The target is a DUF7716 domain-containing protein from Eubacteriales.

Target sequence: MELRKATTLREIFGYIRELYLTSGETAVYLDNGWCVYSADESLGLDSVCYADVYPDIDDDDNEIPSPFVTEHGLCLYATDENIQDTITGCLHQKSNASEEEMLQALEYYIENDTFMVLNP

Starting antibody Fv, numbered sequentially along each chain: VH: QVQLQESGPGLVKPSETLSLTCTVSGGSIRRGYWTWIRQPPGKGLEWIGYIDPIGYTYYNPSLKSRVTISVDTSKSQFSLKLSSVTAADTAVYYCATSSNRERGLRGAMDVWGHGTTVTVSS VL: DIQMTQSPSSVSASVGDRVTITCRASQGINRYLAWYQQKPGKAPKLLIYAANRLQSGVPSRFSGSGSGTDFTLTISSLQPEDFATYYCQQAIIFLSTFGQGTKVEIK

Here is the predicted structure of the unmutated complex.
Amino acid sequence: MELRKATTLREIFGYIRELYLTSGETAVYLDNGWCVYSADESLGLDSVCYADVYPDIDDDDNEIPSPFVTEHGLCLYATDENIQDTITGCLHQKSNASEEEMLQALEYYIENDTFMVLNP
Amino acid sequence: QVQLQESGPGLVKPSETLSLTCTVSGGSIRRGYWTWIRQPPGKGLEWIGYIDPIGYTYYNPSLKSRVTISVDTSKSQFSLKLSSVTAADTAVYYCATSSNRERGLRGAMDVWGHGTTVTVSS
Amino acid sequence: DIQMTQSPSSVSASVGDRVTITCRASQGINRYLAWYQQKPGKAPKLLIYAANRLQSGVPSRFSGSGSGTDFTLTISSLQPEDFATYYCQQAIIFLSTFGQGTKVEIK
């Protein structure tokens, strides 16, 4: 995962799908330590977002975002786990799941803490 | 608070199928990853497998040919079947889960059953 | 598959001693390392997750550190109730792998 580079969910989903197909599910999870950040509250497939490291945690359990996230006024949208679980879950159900289906499933997963059932 | 309790026969004959059930209470079985782990006497922890809310299963490769994990949502239970048992399958069997899928916990299991001892003997 | 190598296999220490247990992953797992305590006849109890986060209800004398492949559990002042076996677990994927365990004996 390339950090601090302007990207989109479409590109991130495509990257994870390719990693899954070429190297398997374990390889997907071994590419970790990143979250997706955005300035926007609503994130479509082609909206600008960034991957960057997890926030640090101080002694009082406060999250300390990276300098990049702070300087660009970004908010955490989703963790690597949220995305990895969603994409692999989609591909388990439907090997040709679309990026649109993946986005719907990701938002469902974040809101409901469980997998969305896809239509074949 | 999610709570887990194993149940099933404590004695199983060689070559037969070990069958255990884990009852989930204080939470929804439709959420999370439902895991079986075992511990042979005097030995370490061995992960067996899990089942997710949609029914996808993943098993320890060393056991895969003999293991079935399933969910009965109407009874709020998940189960383990291990076929063709031998004395090497004698162990304490635990069910476990992560009560929170927020970042950080991932596969860490903060909820465990009390364990049930299964002895494979004639 | 990710192998977890734990050391030492056992340690004998006195009440009040500082005890350190190490765990090494065969591949990078970031901070997704958990520590468990198991007393005889009991289920394992989660102590630490995400390498250094203390589980609710766990005494502050327990701490964890590390990232990537090398991790440490520290008990700053050993108490009689800390006699137990300790396991590390890679928690980055649900295909869980445990270390072999470290038995802590209070002498």
């Amino acid at each position: 995962m390339e950090l601090r580079k302007a990207t989109t969910l479409r590109e991130i989903f495509g990257y994870i799908r390719e990693l899954y197909l070429t190297s398997g599910e374990t390889a997907v999870y071994l590419d970790n330590g990143w979250c997706v950040y955005s300035a926007d509250e609503s994130l479509g497939l082609d909206s600008v977002c960034y991957a960057d490291v997890y926030p640090d945690i101080d002694d009082d359990d406060n999250e300390i975002p990276s300098p990049f996230v702070t300087e660009h006024g970004l908010c955490l949208y989703a963790t690597d786990e949220n995305i990895q679980d969603t994409i692999t879950g989609c591909l388990h159900q439907k090997s040709n799941a679309s990026e649109e289906e993946m986005l719907q499933a990701l938002e469902y997963y974040i809101e409901n803490d469980t997998f969305m059932v896809l239509n074949p | 608070q999610v709570q887990l309790q194993e149940s099933g026969p404590g004695l199983v004959k060689p070559s037969e199928t070990l069958s255990l059930t884990c009852t989930v209470s204080g939470g929804s079985i439709r959420r999370g990853y439902w895991t079986w782990i075992r511990q042979p006497p005097g030995k370490g922890l061995e992960w067996i497998g899990y089942i997710d809310p949609i029914g996808y299963t993943y098993y320890n490769p060393s056991l895969k040919s003999r293991v079935t994990i399933s969910v009965d949502t109407s009874k709020s239970q998940f189960s383990l079947k291990l076929s063709s048992v031998t004395a090497a399958d004698t162990a304490v069997y635990y069910c476990a889960t992560s009560s929170n899928r927020e970042r950080g916990l991932r596969g860490a299991m903060d909820v465990w059953g009390h364990g049930t001892t299964v002895t494979v003997s004639s | 598959d990710i192998q977890m190598t734990q050391s030492p296999s056992s340690v004998s220490a006195s009440v009040g001693d500082r005890v350190t247990i190490t765990c090494r992953a065969s591949q990078g797992i970031n901070r997704y390392l958990a520590w468990y305590q198991q007393k005889p006849g009991k289920a394992p109890k989660l102590l630490i997750y995400a390498a250094n986060r203390l589980q609710s209800g766990v005494p502050s004398r327990f701490s964890g550190s590390g990232s990537g492949t090398d991790f440490t559990l520290t008990i700053s002042s050993l108490q009689p109730e800390d006699f137990a076996t300790y396991y590390c677990q890679q928690a980055i994927i649900f295909l869980s792998t445990f270390g072999q365990g470290t038995k802590v004996e209070i002498k």

All structures and binding outcomes described here were computed, not measured.

## Mutant 1

Heavy-chain P53M and R101H were combined with light-chain I92Q and I93T. The proline had rested on target Phe115, the arginine had bonded to target Asp85 and Tyr109, and both isoleucines had touched target Tyr29. By the model, this mutant was far less likely to bind than its parent sequence, the starting Fv. No reliable pose emerged to explain why.

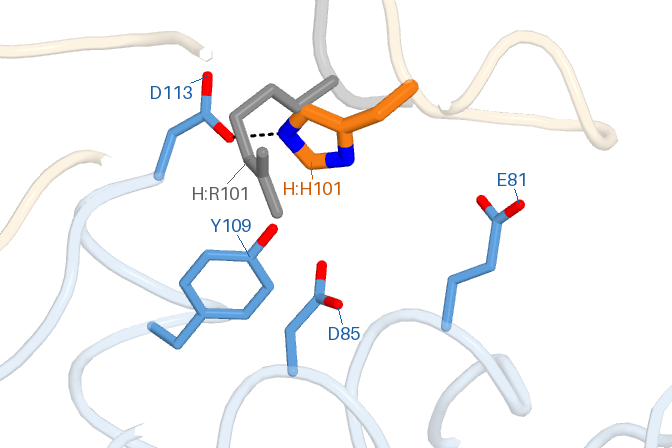
Heavy-chain R101H with target Glu81, Asp85, Tyr109 and Asp113 (old side chain gray, new orange, target blue). Dashes in these pictures mark polar contacts in a single prediction; only those that persist from model to model count as bonds in the text.

## Mutant 2

Heavy-chain R31H and P53Y altered residues that had paired with target Asp113 and touched target Phe115, respectively, while light-chain Q27D altered one grazing target Leu30. The mutations were predicted to destabilize the complex. The pose was again uncertain, leaving the cause open.

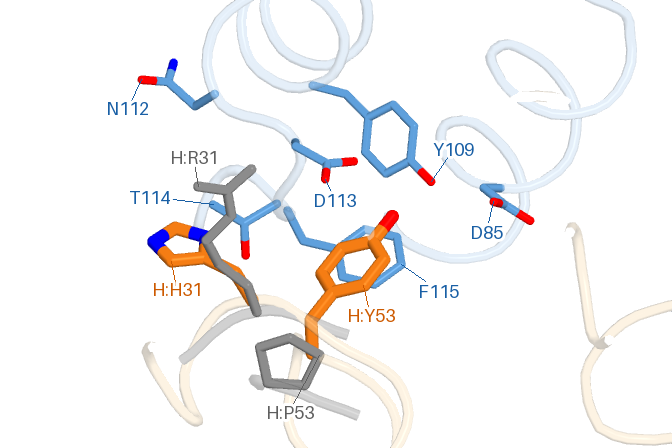
Heavy-chain P53Y and R31H, overlaid on the parent pose, with target Asp113 and Phe115.

## Mutant 3

Heavy-chain I54L and N100R came with light-chain F94N and L95H. Only the isoleucine had made steady contacts, with target Gln93 and Phe115. This mutant was more likely to bind, by the model, and became the parent sequence. Heavy-chain Leu54 kept both contacts and added target Gly89, while light-chain Asn94 reached target Tyr29. Broader packing may have helped, though no mutation was isolated.

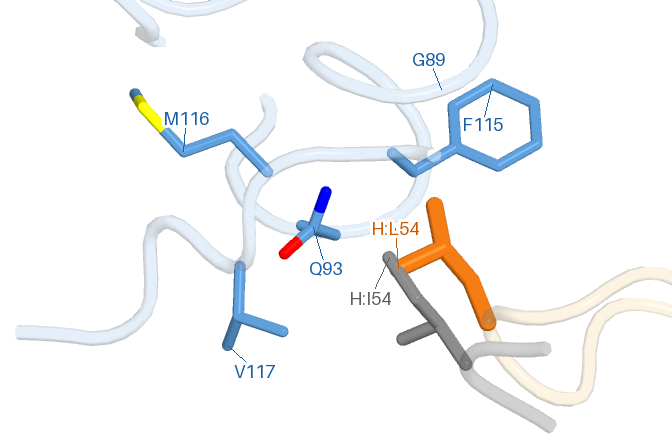
Heavy-chain I54L with target Gly89, Gln93 and Phe115.

## Mutant 4

Light-chain N30G removed a side chain that had lain against target Gly33. It was predicted to stabilize the complex and was carried forward. The glycine only brushed target Asn32, while heavy-chain Gly104 gained a backbone hydrogen bond to target Glu81. A small, flexible residue may have let CDR-L1 settle more comfortably.

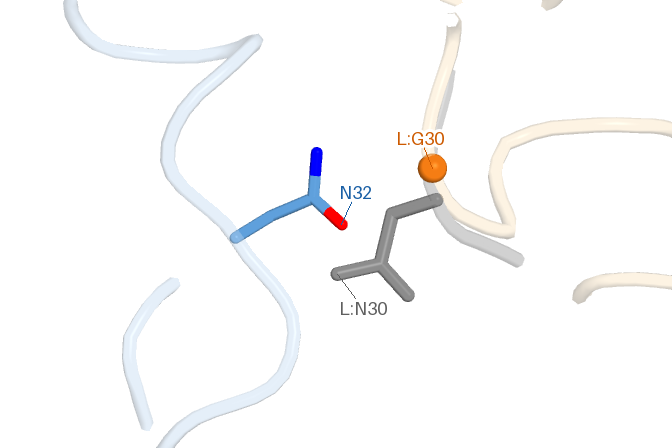
Light-chain N30G beside target Asn32, with the old binder overlaid on the new pose.

## Mutant 5

Heavy-chain R106Y replaced an arginine that had engaged target Tyr29, Glu81, Gln84 and Asp85, and light-chain G30R replaced the glycine near target Asn32. Binding became far less likely, by the model, and no dependable pose was found. Lost charge pairing and crowding in CDR-L1 were both plausible causes.

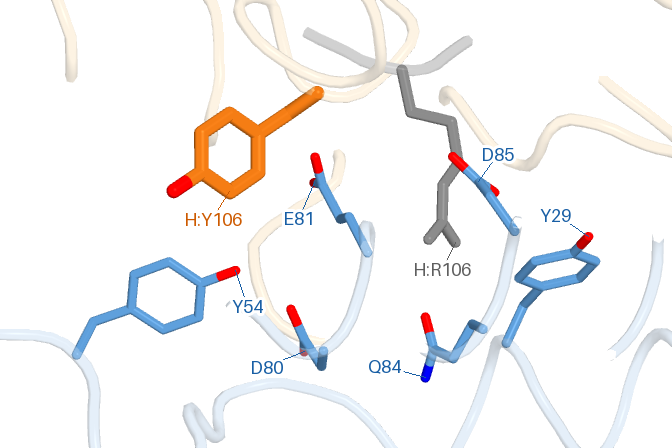
Heavy-chain R106Y, overlaid on the parent pose, with target Tyr29, Glu81, Gln84 and Asp85.

## Mutant 6

Heavy-chain Y56F removed a hydroxyl bonded to the backbone of target His92, and light-chain I92V shortened a residue touching target Tyr29 and Leu30. The pair was predicted to stabilize the complex and entered the parent sequence. The phenylalanine still met target His92, and the valine target Leu30. Heavy-chain Arg106 gained bonds to target Asp80 and the Tyr29 backbone, so the benefit may have been indirect.

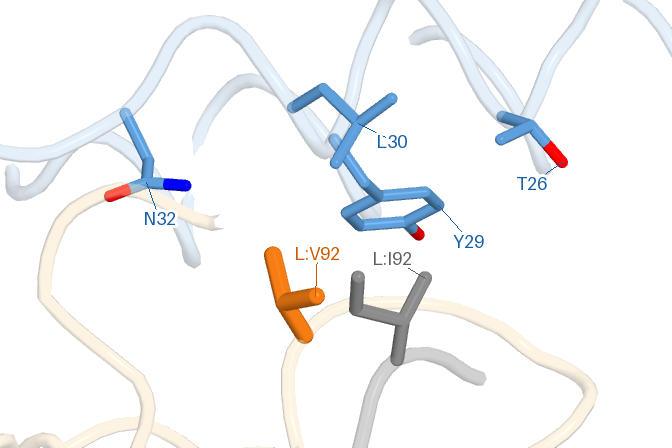
Light-chain I92V with target Thr26, Tyr29, Leu30 and Asn32.

## Mutant 7

Heavy-chain L54Y changed the leucine nestled against target Gly89, Gln93 and Phe115, while light-chain Q27A and G28L changed residues skimming target Leu30. Strong destabilization of the complex was predicted. The tyrosine scarcely reached target Gln93, suggesting that its ring fitted poorly, and CDR-L1 lost two backbone hydrogen bonds to target Asn32.

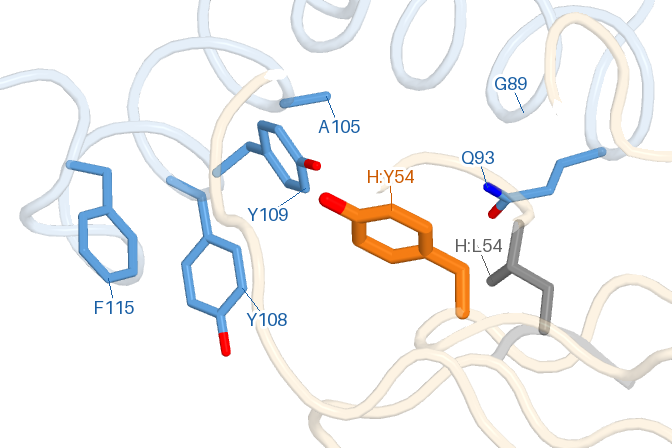
Heavy-chain L54Y with target Gly89, Gln93 and Phe115.

## Mutant 8

Heavy-chain F56T and R106N replaced the ring on target His92 and the arginine spanning target Tyr29, Asp80, Glu81 and Gln84. The model rated this mutant much less likely to bind. The threonine hardly met target His92, and the asparagine kept only a backbone bond to target Glu81. Both were probably too short, and the asparagine also lacked a charge.

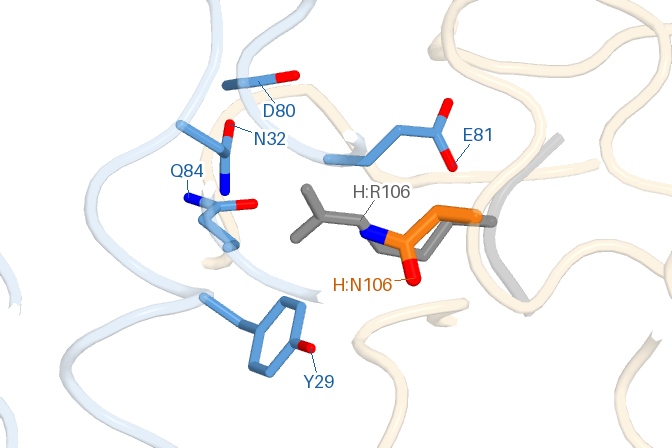
Heavy-chain R106N with target Tyr29, Asp80, Glu81 and Gln84.

## Mutant 9

Heavy-chain R101K altered a residue salt-bridged to target Glu81 and Asp85, and light-chain G30N restored a side chain beside target Asn32. Together they were predicted to destabilize the complex. The lysine held no steady contact. The asparagine bonded to target Asn32, but light-chain Ile29 lost its backbone bond to that residue, possibly a poor exchange.

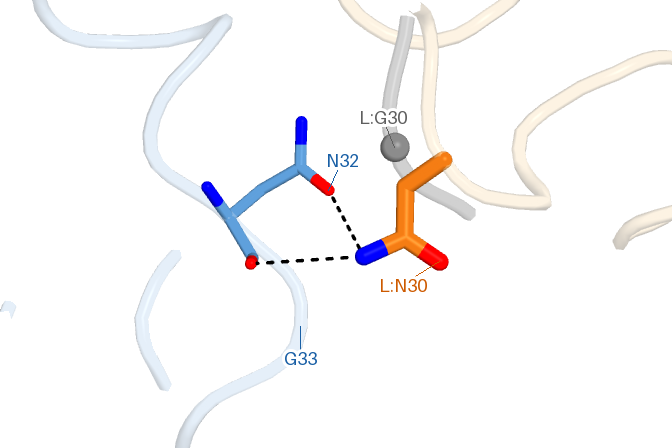
Light-chain G30N with target Asn32 and Gly33.

## Mutant 10

Heavy-chain R31K and R101K joined light-chain G30D and R31L. The heavy-chain arginines had contacted target Asn112, Thr114, Glu81 and Asp85, and the light-chain pair target Asn32, Gly33 and Tyr54. This mutant was less likely to bind, by the model. The pose shifted, heavy-chain Lys101 paired with target Asp113, and the aspartate bonded to target Asn32. The leucine made no steady contact, so a displaced CDR-L1 may have contributed.

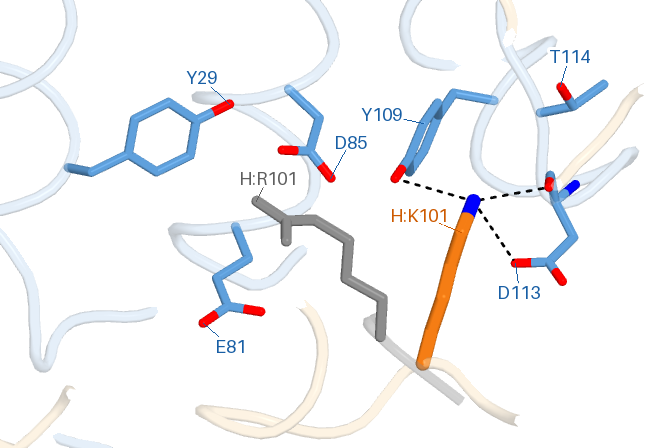
Heavy-chain R101K with target Glu81, Asp85, Tyr109 and Asp113.

## Mutant 11

Heavy-chain R31K alone changed a residue that had bonded to the backbone of target Asn112 and touched target Thr114. Predicted stability was essentially unchanged, and the parent sequence stayed. Lysine kept both contacts, so either basic residue appeared to serve.

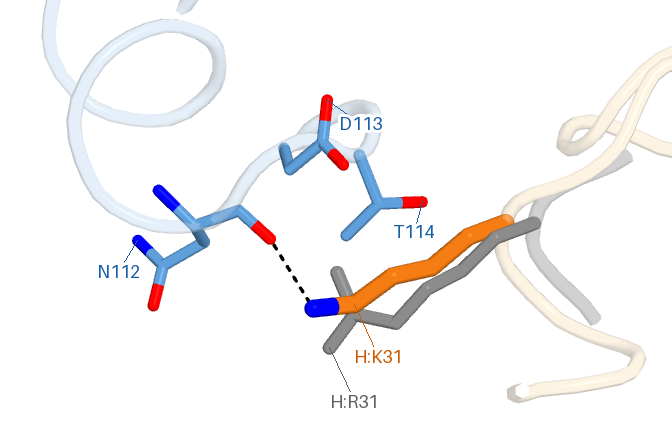
Heavy-chain R31K with target Asn112, Asp113 and Thr114.

## Mutant 12

Heavy-chain Y58W and L105F accompanied light-chain I29L and Y32V. The heavy-chain tyrosine had hydrogen-bonded to target Glu25 and His92, and the light-chain tyrosine to target Tyr54 and Asp80; the other two residues had met target Glu81 and Asn32. The set was predicted to destabilize the complex greatly. The tryptophan and valine merely rested on target Glu25 and Asn32, so losing the tyrosines' hydrogen bonds probably mattered.

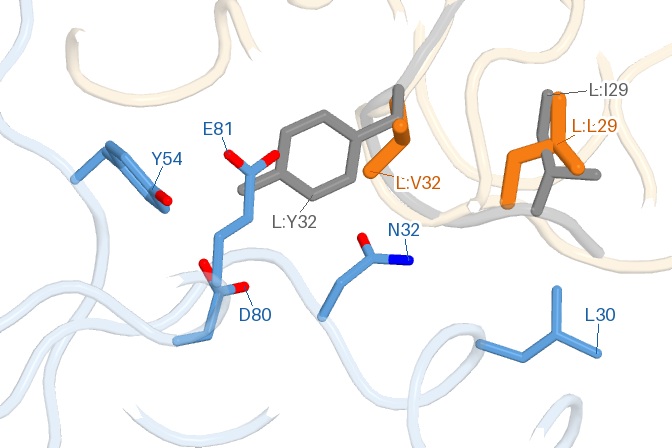
Light-chain Y32V and I29L with target Asn32, Tyr54 and Asp80.

## Mutant 13

Light-chain R31Y replaced an arginine that had lain along target Gly33 and Tyr54, its backbone bonded to target Asn32. By the model, binding was less likely. The tyrosine only grazed target Asn32, perhaps because a rigid ring could not follow the arginine's path.

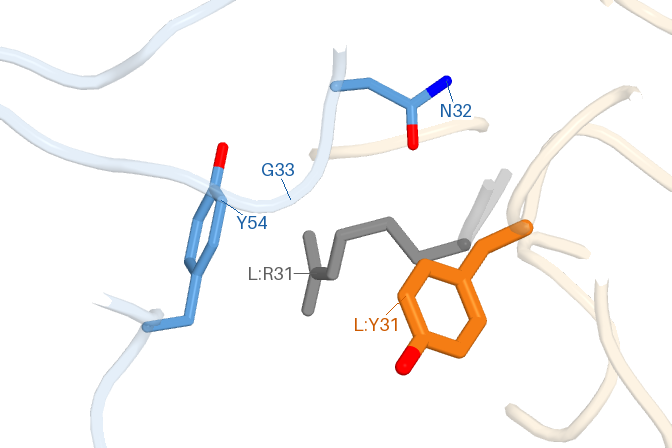
Light-chain R31Y with target Asn32, Gly33 and Tyr54.

## Mutant 14

Heavy-chain R101V and R106W removed arginines paired with target Asp80, Glu81 and Asp85. Light-chain R31K changed the residue against target Gly33 and Tyr54, and light-chain N94K one near target Glu25 and Tyr29. The mutant was far less likely to bind, by the model. The valine met target Asp113, the tryptophan target Tyr54, and the lysines paired with target Asp56 and Asp85. These contacts apparently could not replace those of the arginines.

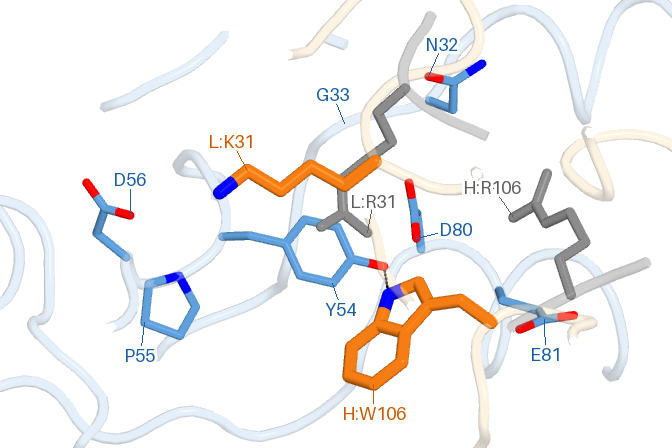
Heavy-chain R106W and light-chain R31K with target Tyr54, Asp56, Asp80 and Glu81.

## Mutant 15

Heavy-chain R31K and R101K were combined with light-chain R31I. The heavy-chain arginines had engaged target Asn112, Thr114, Glu81 and Asp85, and the light-chain arginine target Asn32, Gly33 and Tyr54. The mutations were predicted to stabilize the complex, and all entered the parent sequence. Both residues at position 31 preserved their contacts, heavy-chain Lys101 had no steady partner, and heavy-chain Arg103 regained a salt bridge to target Glu63. Mutant 10 differed only at light-chain positions 30 and 31, suggesting that glycine and isoleucine suited this loop better than aspartate and leucine.

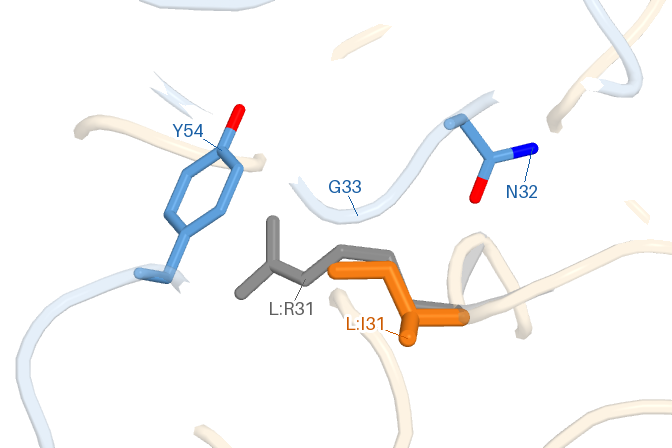
Light-chain R31I with target Asn32, Gly33 and Tyr54.

## Mutant 16

Heavy-chain K31R reverted the residue bonded to target Asn112. Light-chain Y32I and V92K replaced the tyrosine bonded to target Tyr54 and Asp80 and the valine against target Tyr29 and Leu30. A large destabilization was predicted. The arginine kept its bond, but the isoleucine offered only packing, and the lysine turned toward target Glu81 and Asp85. Those salt bridges seemingly did not repay the lost contacts.

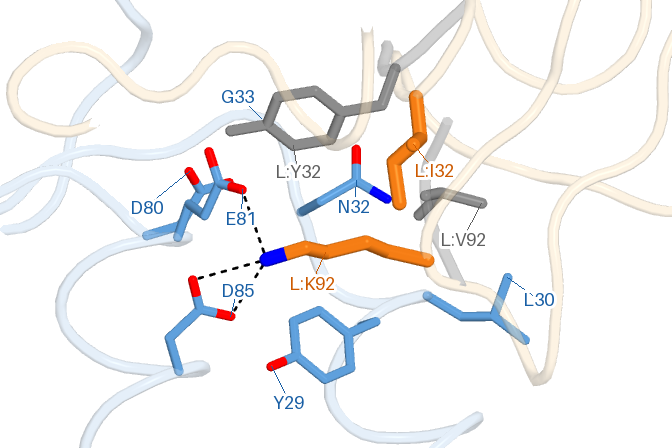
Light-chain Y32I and V92K with target Tyr29, Leu30, Asp80, Glu81 and Asp85.

## Mutant 17

Heavy-chain R30H, L54F and F56Y changed residues beside target Thr114, Gly89 and His92, respectively, and light-chain Y32D removed the tyrosine bonded to target Tyr54 and Asp80. Binding was much less likely, by the model. The phenylalanine missed target Gly89, and the aspartate kept only contact with target Asn32. Lost hydrogen bonds and repulsion from target Asp80 may have contributed.

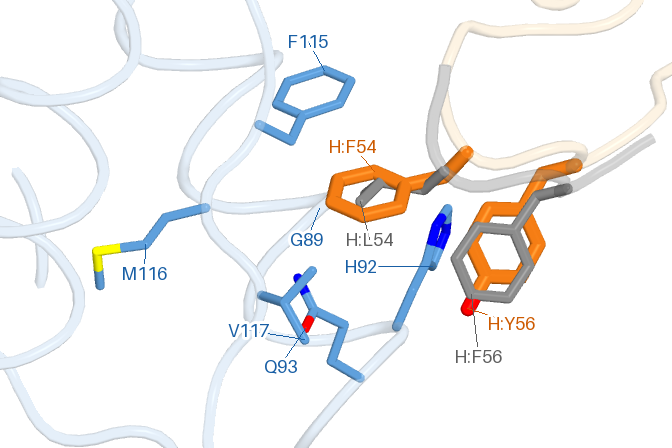
Heavy-chain L54F and F56Y with target Gly89, His92, Gln93 and Phe115.

## What the predictions favored

Mutant 15 was the best design, far more likely to bind than the starting Fv, by the model. It carried heavy-chain R31K, I54L, Y56F, N100R and R101K, and light-chain N30G, R31I, I92V, F94N and L95H.

Final sequence: VH: QVQLQESGPGLVKPSETLSLTCTVSGGSIRKGYWTWIRQPPGKGLEWIGYIDPLGFTYYNPSLKSRVTISVDTSKSQFSLKLSSVTAADTAVYYCATSSRKERGLRGAMDVWGHGTTVTVSS VL: DIQMTQSPSSVSASVGDRVTITCRASQGIGIYLAWYQQKPGKAPKLLIYAANRLQSGVPSRFSGSGSGTDFTLTISSLQPEDFATYYCQQAVINHSTFGQGTKVEIK

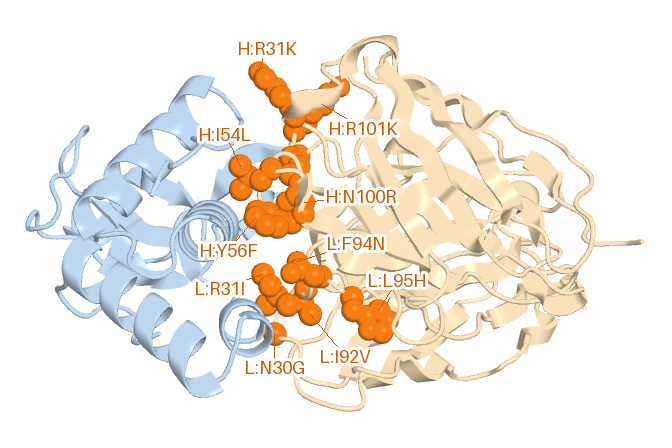
The final complex, with the target pale blue, the binder pale orange and mutated side chains as orange spheres.

The predictions favored positive charge facing the target's acidic residues: heavy-chain Arg100 at target Glu81 and Asp85, heavy-chain Arg103 at target Glu63, and heavy-chain Arg106 across target Tyr29, Glu81 and Gln84. They also favored close packing, with heavy-chain Tyr33, Pro53 and Leu54 around target Phe115, and aromatic heavy-chain Phe56 and Tyr58 at target His92.

In the light chain, they favored glycine at 30, isoleucine at 31 and backbone hydrogen bonds to target Asn32. Light-chain Tyr32 supplied hydrogen bonds to target Tyr54 and Asp80, and aliphatic light-chain Val92 and Ile93 covered target Leu30.

The model disfavored asparagine at light-chain 30 and tyrosine at light-chain 31, each compared singly. Every mutant that replaced heavy-chain Arg106, heavy-chain Pro53 or light-chain Tyr32, or put an aromatic ring at heavy-chain 54, also fared worse, although each carried other mutations too.